Q: What surface of the target does the binder cover?

A: The target is the ParE toxin of a parDE type II toxin-antitoxin system from Bacillota. The binder, a nanobody, covers its N-terminal strand and the adjoining helices, where hydrophobic side chains lie among charged ones. Every structure and outcome here is computed, and none is measured.

Q: These are the sequences, numbered sequentially rather than by an antibody scheme.

Target: MRIEISRQAEKDLAKIEMPIRKRIIKELLDLENSLAGKDIKKLKGEIDRWRLRVGDYHIIMTIDQDKVIILVLHIGHRREIYR

Starting binder: QVQLQESGGGLVQAGGSLRLSCAASGSISSRNPMGWYRQAPGKEREFVAGIMIFDYEIYADSVKGRFTISRDNAKNTVYLQMNSLKPEDTAVYYCAVSKNSDLYTGLFEAENMDYWGQGTQVTVSS

The two are predicted to dock like this:
């Protein structure tokens, strides 16, 4: 699957400390090959909203199986972005 | 609309070091992936190292630990520091840039790069 990063997600990444940011980017690149073993959950009450967890950070994304695209919408600390 | 100019190639003895530079002119930014590739006589062009958004670095296994890619965004210039050079590193080295900033593993395949430099010769003698 191809990973697209929204403008908002790019801004969110720029605010995150470098070691954690590199880890998040690596985890996103790994998603292209497989979702297996990743901490991904579908968010209740939302249409096509998924959460990937990396440490204390949540990555909110959409998954389009037909187009084979993952769109990263938002990234933030689990207590600030959870929803 | 982007032109790339490599420099810093030359002749060096095995175990030596060289630093390549690639100056970009035109409209590019730190969002644009930039990479180094090399082609030895009679071989296909191969990926060496790349740098992408937020200066995330990727290396071919054959150069990992010996080569370091970096970027000076103020000068639109990417560098390749090559240490512990071996005769097998002898090749023409090319710089390339992509207009696409999406994240995917095929990003640094040569077919996905939009602009190429003219190349600079690196020769490592034993």
């Amino acid at each position: 699957m191809r990973i697209e990063i929204s403008r908002q997600a790019e801004k969110d990444l720029a605010k995150i400390e470098m070691p954690i940011r590199k880890r998040i980017i690596k985890e996103l690149l790994d998603l292209e090959n497989s979702l297996a073993g990743k901490d991904i959950k579908k968010l209740k009450g939302e249409i096509d909203r998924w959460r990937l967890r990396v440490g204390d950070y949540h990555i909110i994304m959409t998954i389009d199986q037909d187009k084979v695209i993952i769109l990263v919408l938002h990234i933030g600390h689990r207590r600030e972005i959870y929803r | 609309q982007v032109q790339l100019q490599e420099s810093g190639g030359g002749l060096v003895q095995a175990g030596g070091s060289l630093r390549l530079s690639c100056a970009a002119s035109g409209s590019i930014s730190s969002r644009n992936p930039m990479g180094w590739y090399r082609q030895a006589p009679g071989k296909e062009r191969e990926f060496v190292a790349g740098i992408m958004i937020f200066d995330y670095e990727i290396y071919a296994d054959s150069v990992k630990g010996r080569f370091t890619i970096s970027r000076d965004n103020a000068k639109n210039t990417v560098y390749l520091q090559m240490n512990s050079l071996k005769p097998e590193d002898t090749a023409v080295y090319y710089c390339a840039v992509s207009k696409n900033s999406d994240l995917y593993t095929g990003l640094f395949e040569a077919e996905n790069m939009d602009y190429w430099g003219q190349g600079t010769q690196v020769t490592v003698s034993s």

Each step mutates the template, the best binder so far. If we introduce M52→I in CDR2, should we expect an improvement?

A: Yes, a large one is predicted. M52 has no steady contact, while I52 brushes target I25 and L29. A compact, branched side chain may seat the loop better on that hydrophobic patch. In CDR3, Y104 gains packing against target E32, T105 loses it, and L103 leaves target L28. This becomes the template.

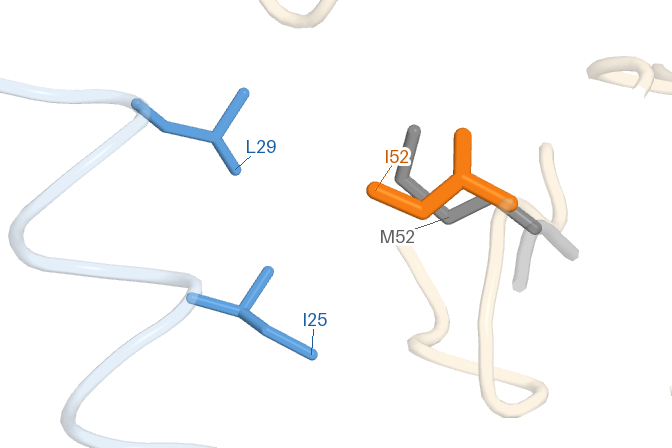
M52→I beside target I25 and L29, with the old side chain gray, the new one orange and target residues blue. Only one of the repeated predictions is pictured each time, with dashes for its possible hydrogen bonds; only those that persist from model to model count as bonds in the text.

Q: Does D102→T in CDR3 hurt or help binding?

A: Neither, by prediction. D102 rests against target R2 and E4, close to the like charge of E4. Threonine only grazes target R2 and I3, so relief from repulsion may be offset by looser packing. The template stays.

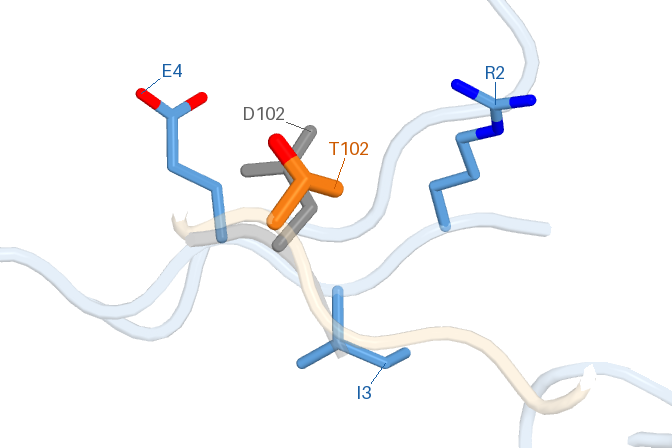
D102→T near target R2, I3 and E4.

Q: Say we engineer in both D102→T and T105→S. Gain, loss or no real change?

A: No real change is expected. T102 again sits lightly on the target's strand. S105 preserves threonine's hydrogen bonds to target E32, which suggests the methyl group is dispensable. Neither mutation is kept.

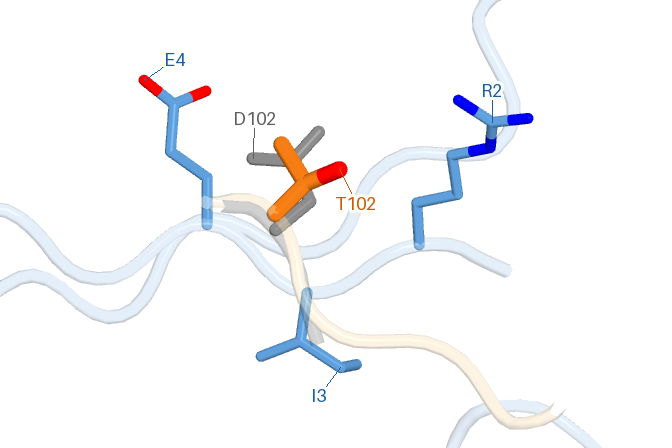
D102→T alongside target R2, I3 and E4.

Q: Should we expect Y56→F, L103→Y and Y104→A together to improve the binder?

A: No, expect a steep decline, with no reliable placement on the target. In the template, Y56 lies against target K22, I25, K26 and L29. L103 forms a backbone hydrogen bond with target I3 and packs against I3 and I5, while Y104 meets target R2 and E32. All these sites change at once, so the cause is unresolved and the template stands.

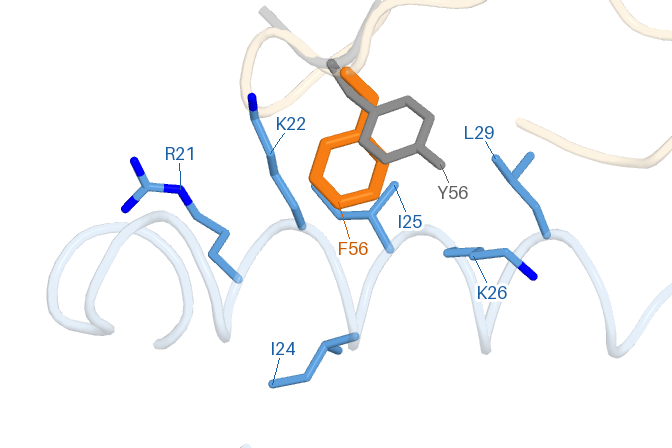
Y56→F laid onto the template's pose, with target R21, K22, I24, I25, K26 and L29.

Q: Do F54→Y, Y56→W and T105→F hurt or help?

A: They are predicted to hurt badly, leaving no dependable complex. F54 normally nestles among target E10, L13, A14, R21 and I25. Larger rings at 54 and 56 may crowd the helices, and F105 has no hydroxyl to offer target E32. All are dropped.

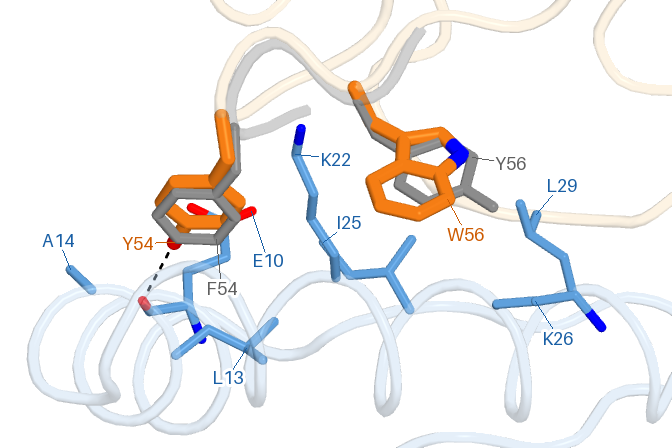
F54→Y and Y56→W among target E10, L13, A14, K22, I25, K26 and L29.

Q: With F54→Y, Y56→E and N100→S, is it gain, loss or no real change?

A: A large predicted loss, with the binding position uncertain, so the template stays. Glutamate might suit the target's lysines, but it gives up the ring that covers target I25 and L29. The added hydroxyl at 54, or the change to N100, which skims target R2, could also contribute.

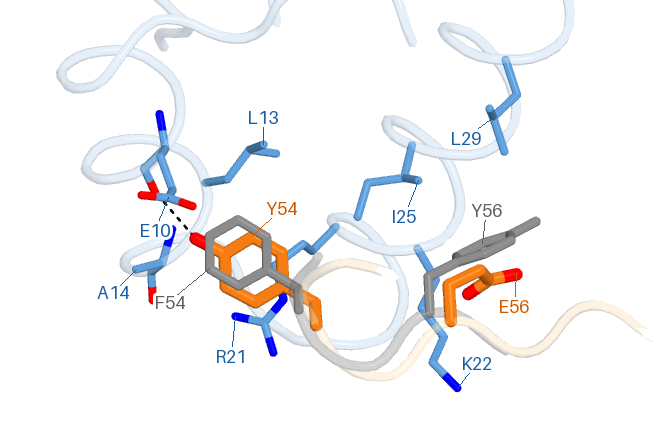
F54→Y and Y56→E with target E10, L13, A14, R21, K22, I25 and L29.

Q: If we introduce Y56→I alone, should binding improve?

A: No, expect a decline. Isoleucine holds on to target K22 and I25 but loses K26 and L29. Tyrosine's broad ring probably spans this helix face in a way the shorter side chain cannot. Y56 remains.

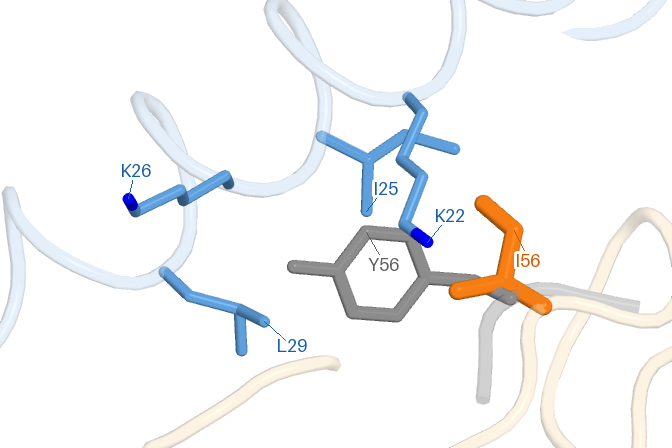
Y56→I against target K22, I25, K26 and L29.

Q: Does S29→D in CDR1 hurt or help?

A: Neither, in the prediction. Serine and aspartate both lack a steady target contact here, so the new charge has no evident partner. The template is unchanged.

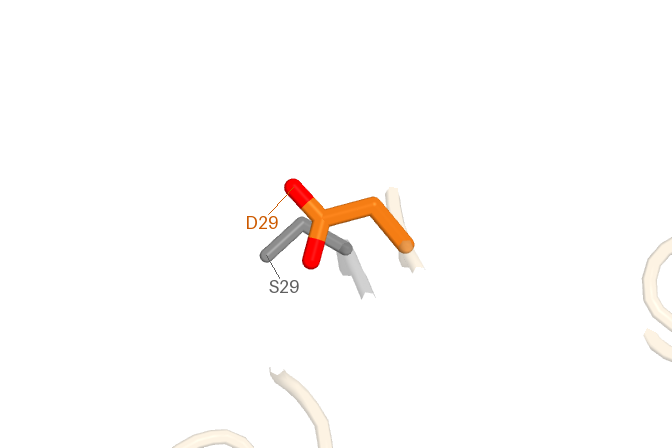
S29→D, with no target residue close enough to draw.

Q: Say we make F54→D, L103→I and L107→R. Gain, loss or no real change?

A: A heavy loss is predicted, and no convincing arrangement emerges. Aspartate would replace a ring with a negative charge near target E10 and L13. Branching at 103 might disturb the backbone bond to target I3, and arginine would put a charge where L107 grazes target L29. These possibilities cannot be separated, and none of the mutations is kept.

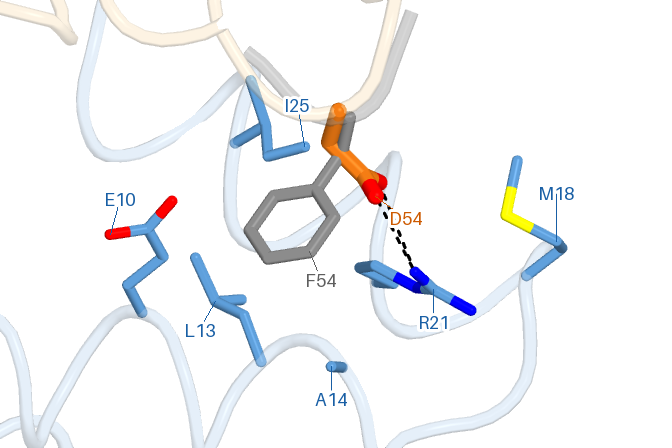
F54→D amid target E10, L13, A14, M18, R21 and I25.

Q: Should we expect an improvement from F54→G, N100→D and D102→T?

A: Yes, improvement is expected. Glycine gives up the ring's packing and only skims target M18, R21 and I25. D100 turns a glancing contact with target R2 into a salt bridge, while T102 packs against target R2 and E4 without repelling E4. Binder R31 gains target R7 and binder I53 gains target I5, though Y104 loses target E32. Moving the negative charge from 102 to 100 plausibly suits the strand, but the credit belongs to the set, which enters the template.

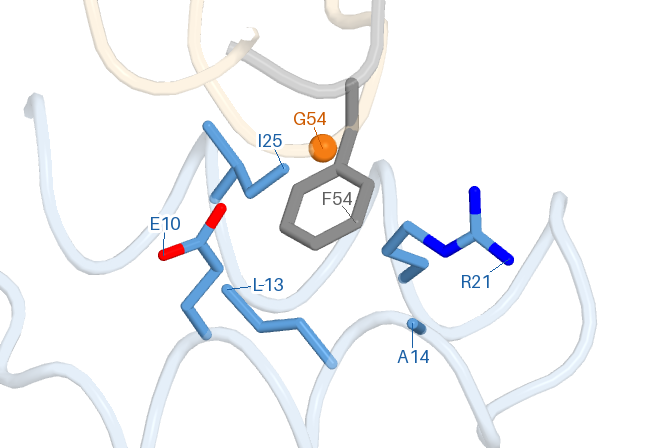
F54→G with target E10, L13, A14, R21 and I25.

Q: Do D55→E, T102→R and Y104→F hurt or help?

A: They hurt greatly in the prediction, which finds no trustworthy fit. Arginine at 102 could be repelled by target R2, even with E4 nearby. Y104, also against R2, loses its hydroxyl, and D55, lightly touching target M18 and R21, grows longer. No single cause is isolated, and the template stays.

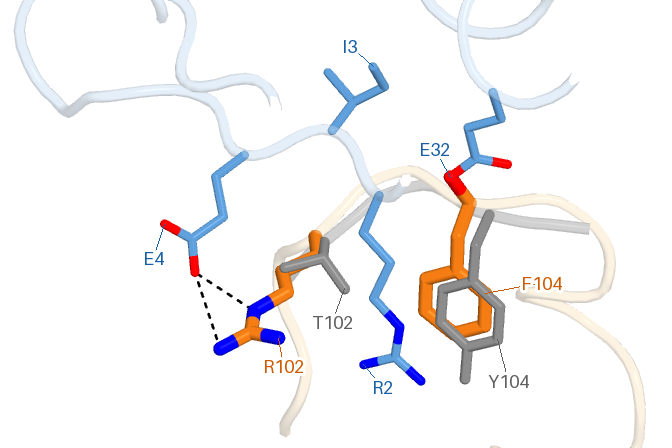
T102→R and Y104→F near target R2, I3, E4 and E32.

Q: Gain, loss or no real change for I52→V, Y56→W and L103→I?

A: A large expected loss, without a well-defined complex. The template's residues at these positions all touch target L29, so reshaping them together may spoil the fit around it. The set is discarded.

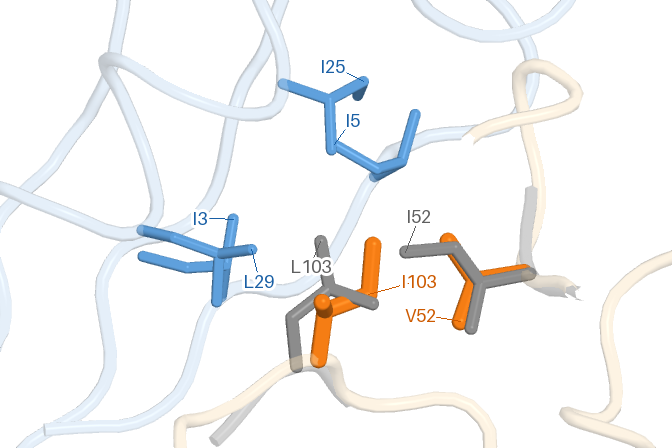
L103→I and I52→V beside target I3, I5, I25 and L29.

Q: If we introduce R31→I and T105→P, should the binder improve?

A: No, expect a sharp decline, with the docking unresolved. R31 makes a salt bridge to target E10 and a hydrogen bond to the backbone of target I5, and isoleucine's side chain can do neither. Proline lacks both the backbone NH and the hydroxyl available to T105 for bonding with target E32. Either loss could matter, and both original residues stay.

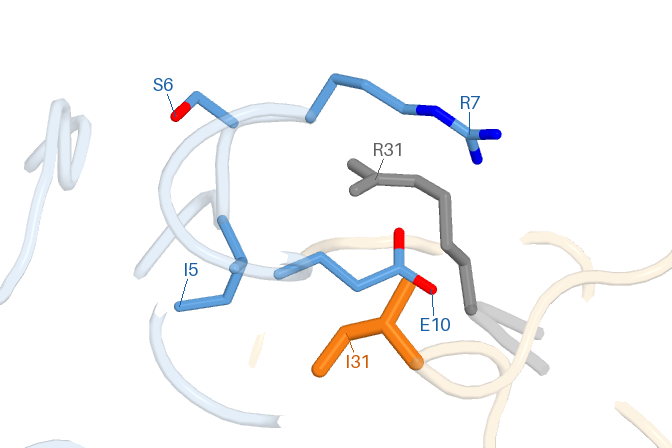
R31→I near target I5, S6, R7 and E10.

Q: Does L107→M in CDR3 hurt or help?

A: It is predicted to help. L107 has no steady contact in this template, whereas the longer, flexible methionine just reaches target L29. Binder G54 also gains a backbone hydrogen bond to target R21, perhaps through a small shift of the interface. M107 is carried forward.

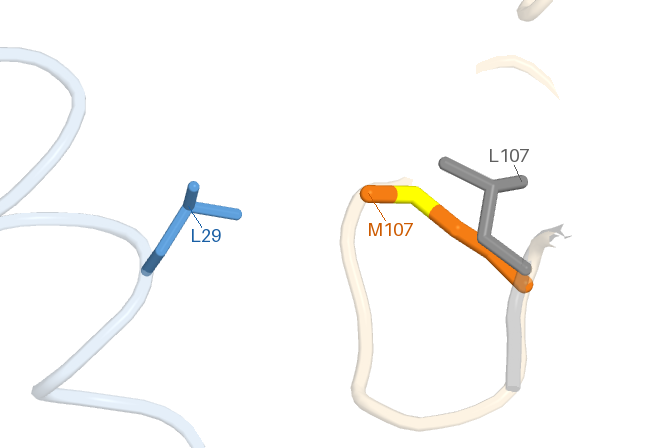
L107→M next to target L29.

Q: Say we engineer in A110→V. Gain, loss or no real change?

A: No real change is predicted. This CDR3 position makes no lasting target contact with either side chain, so A110 stays.

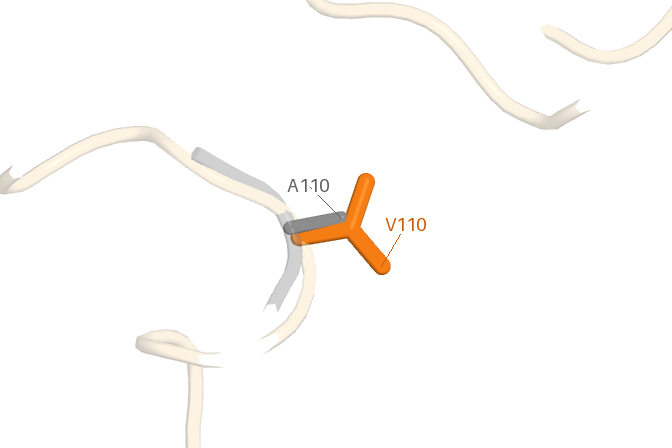
A110→V, with no target residue near enough to show.

Q: Should we expect S29→D with I53→V to improve binding?

A: Yes, improvement is expected. Binder position 29, previously out of contact, now brushes target R7 with a complementary charge. V53 keeps isoleucine's packing against target I5 and E10, while L103 loses its packing against target I3. S29→D was neutral on an earlier template, so the gain may come from valine or from the combination. Both join the template.

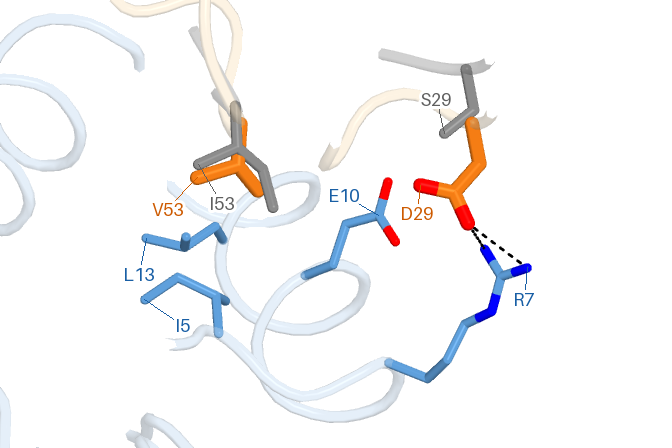
I53→V and S29→D with target I5, R7, E10 and L13.

Q: Does Y104→W hurt or help?

A: It hurts severely by prediction, leaving no credible binding mode. Y104 lies against target R2, and the bulkier indole may not fit there or may reshape CDR3. Tyrosine is retained.

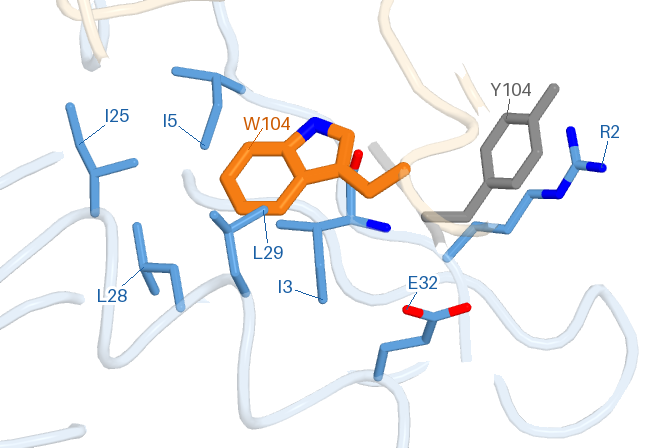
Y104→W laid onto the template's pose, with target R2, I3, I5, I25, L28, L29 and E32.

Q: And S30→H, L103→Y and E111→R: gain, loss or no real change?

A: A predicted gain. Y103 keeps the backbone bond to target I3 and the packing against target L29, and adds target I5. H30 trades serine's hydrogen bond to target E10 for a light touch, position 111 stays out of contact, and V53 gains target L13. Fuller hydrophobic packing is a plausible reason, though no mutation is isolated. L103→Y also appeared in a set that fared poorly, so its context seems to matter. All are kept.

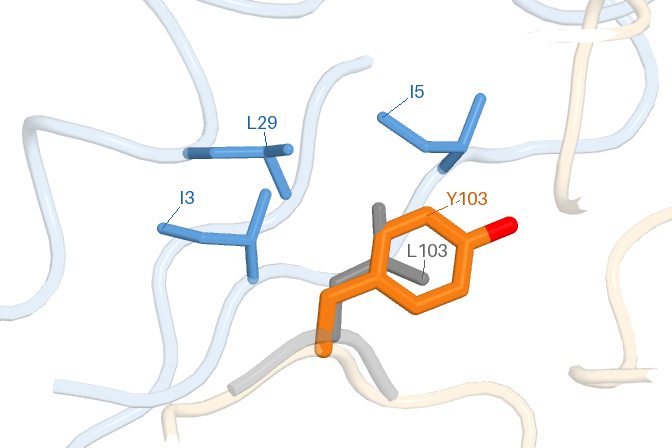
L103→Y against target I3, I5 and L29.

Q: Which design comes out best overall?

A: That one, with a confidently modelled interface and far better predicted binding than the start. It carries S29→D, S30→H, M52→I, I53→V, F54→G, N100→D, D102→T, L103→Y, L107→M and E111→R.

Final binder: QVQLQESGGGLVQAGGSLRLSCAASGSIDHRNPMGWYRQAPGKEREFVAGIIVGDYEIYADSVKGRFTISRDNAKNTVYLQMNSLKPEDTAVYYCAVSKDSTYYTGMFEARNMDYWGQGTQVTVSS

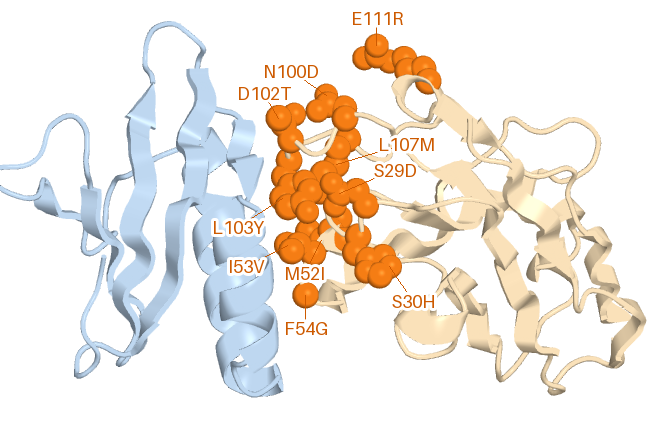
The whole final complex, with the target pale blue, the binder pale orange and side chains that differ from the start as orange spheres.

Q: What does this target want from a binder?

A: The predictions favor a hydrophobic center over target I5, L13, I25 and L29. It comes from compact, branched side chains at binder 52 and 53 and tyrosines at 56 and 103, with the backbone of 103 bonded to target I3. Methionine is favored at 107, and position 54 can do without a ring, since glycine's backbone bonds to target R21.

Around that center, they favor matched polar partners: binder R31 for target E10, binder D29 for target R7, and D100, T102 and Y104 around target R2. A small hydroxyl-bearing residue at 105 suits target E32.

The clearest things to avoid are isoleucine at 56 and tryptophan at 104, each unfavorable on its own in the predictions. Charge at 54 or 107, arginine at 102, and removal of the polar groups at 31 or 105 are also suspect, but that evidence comes only from combined mutations.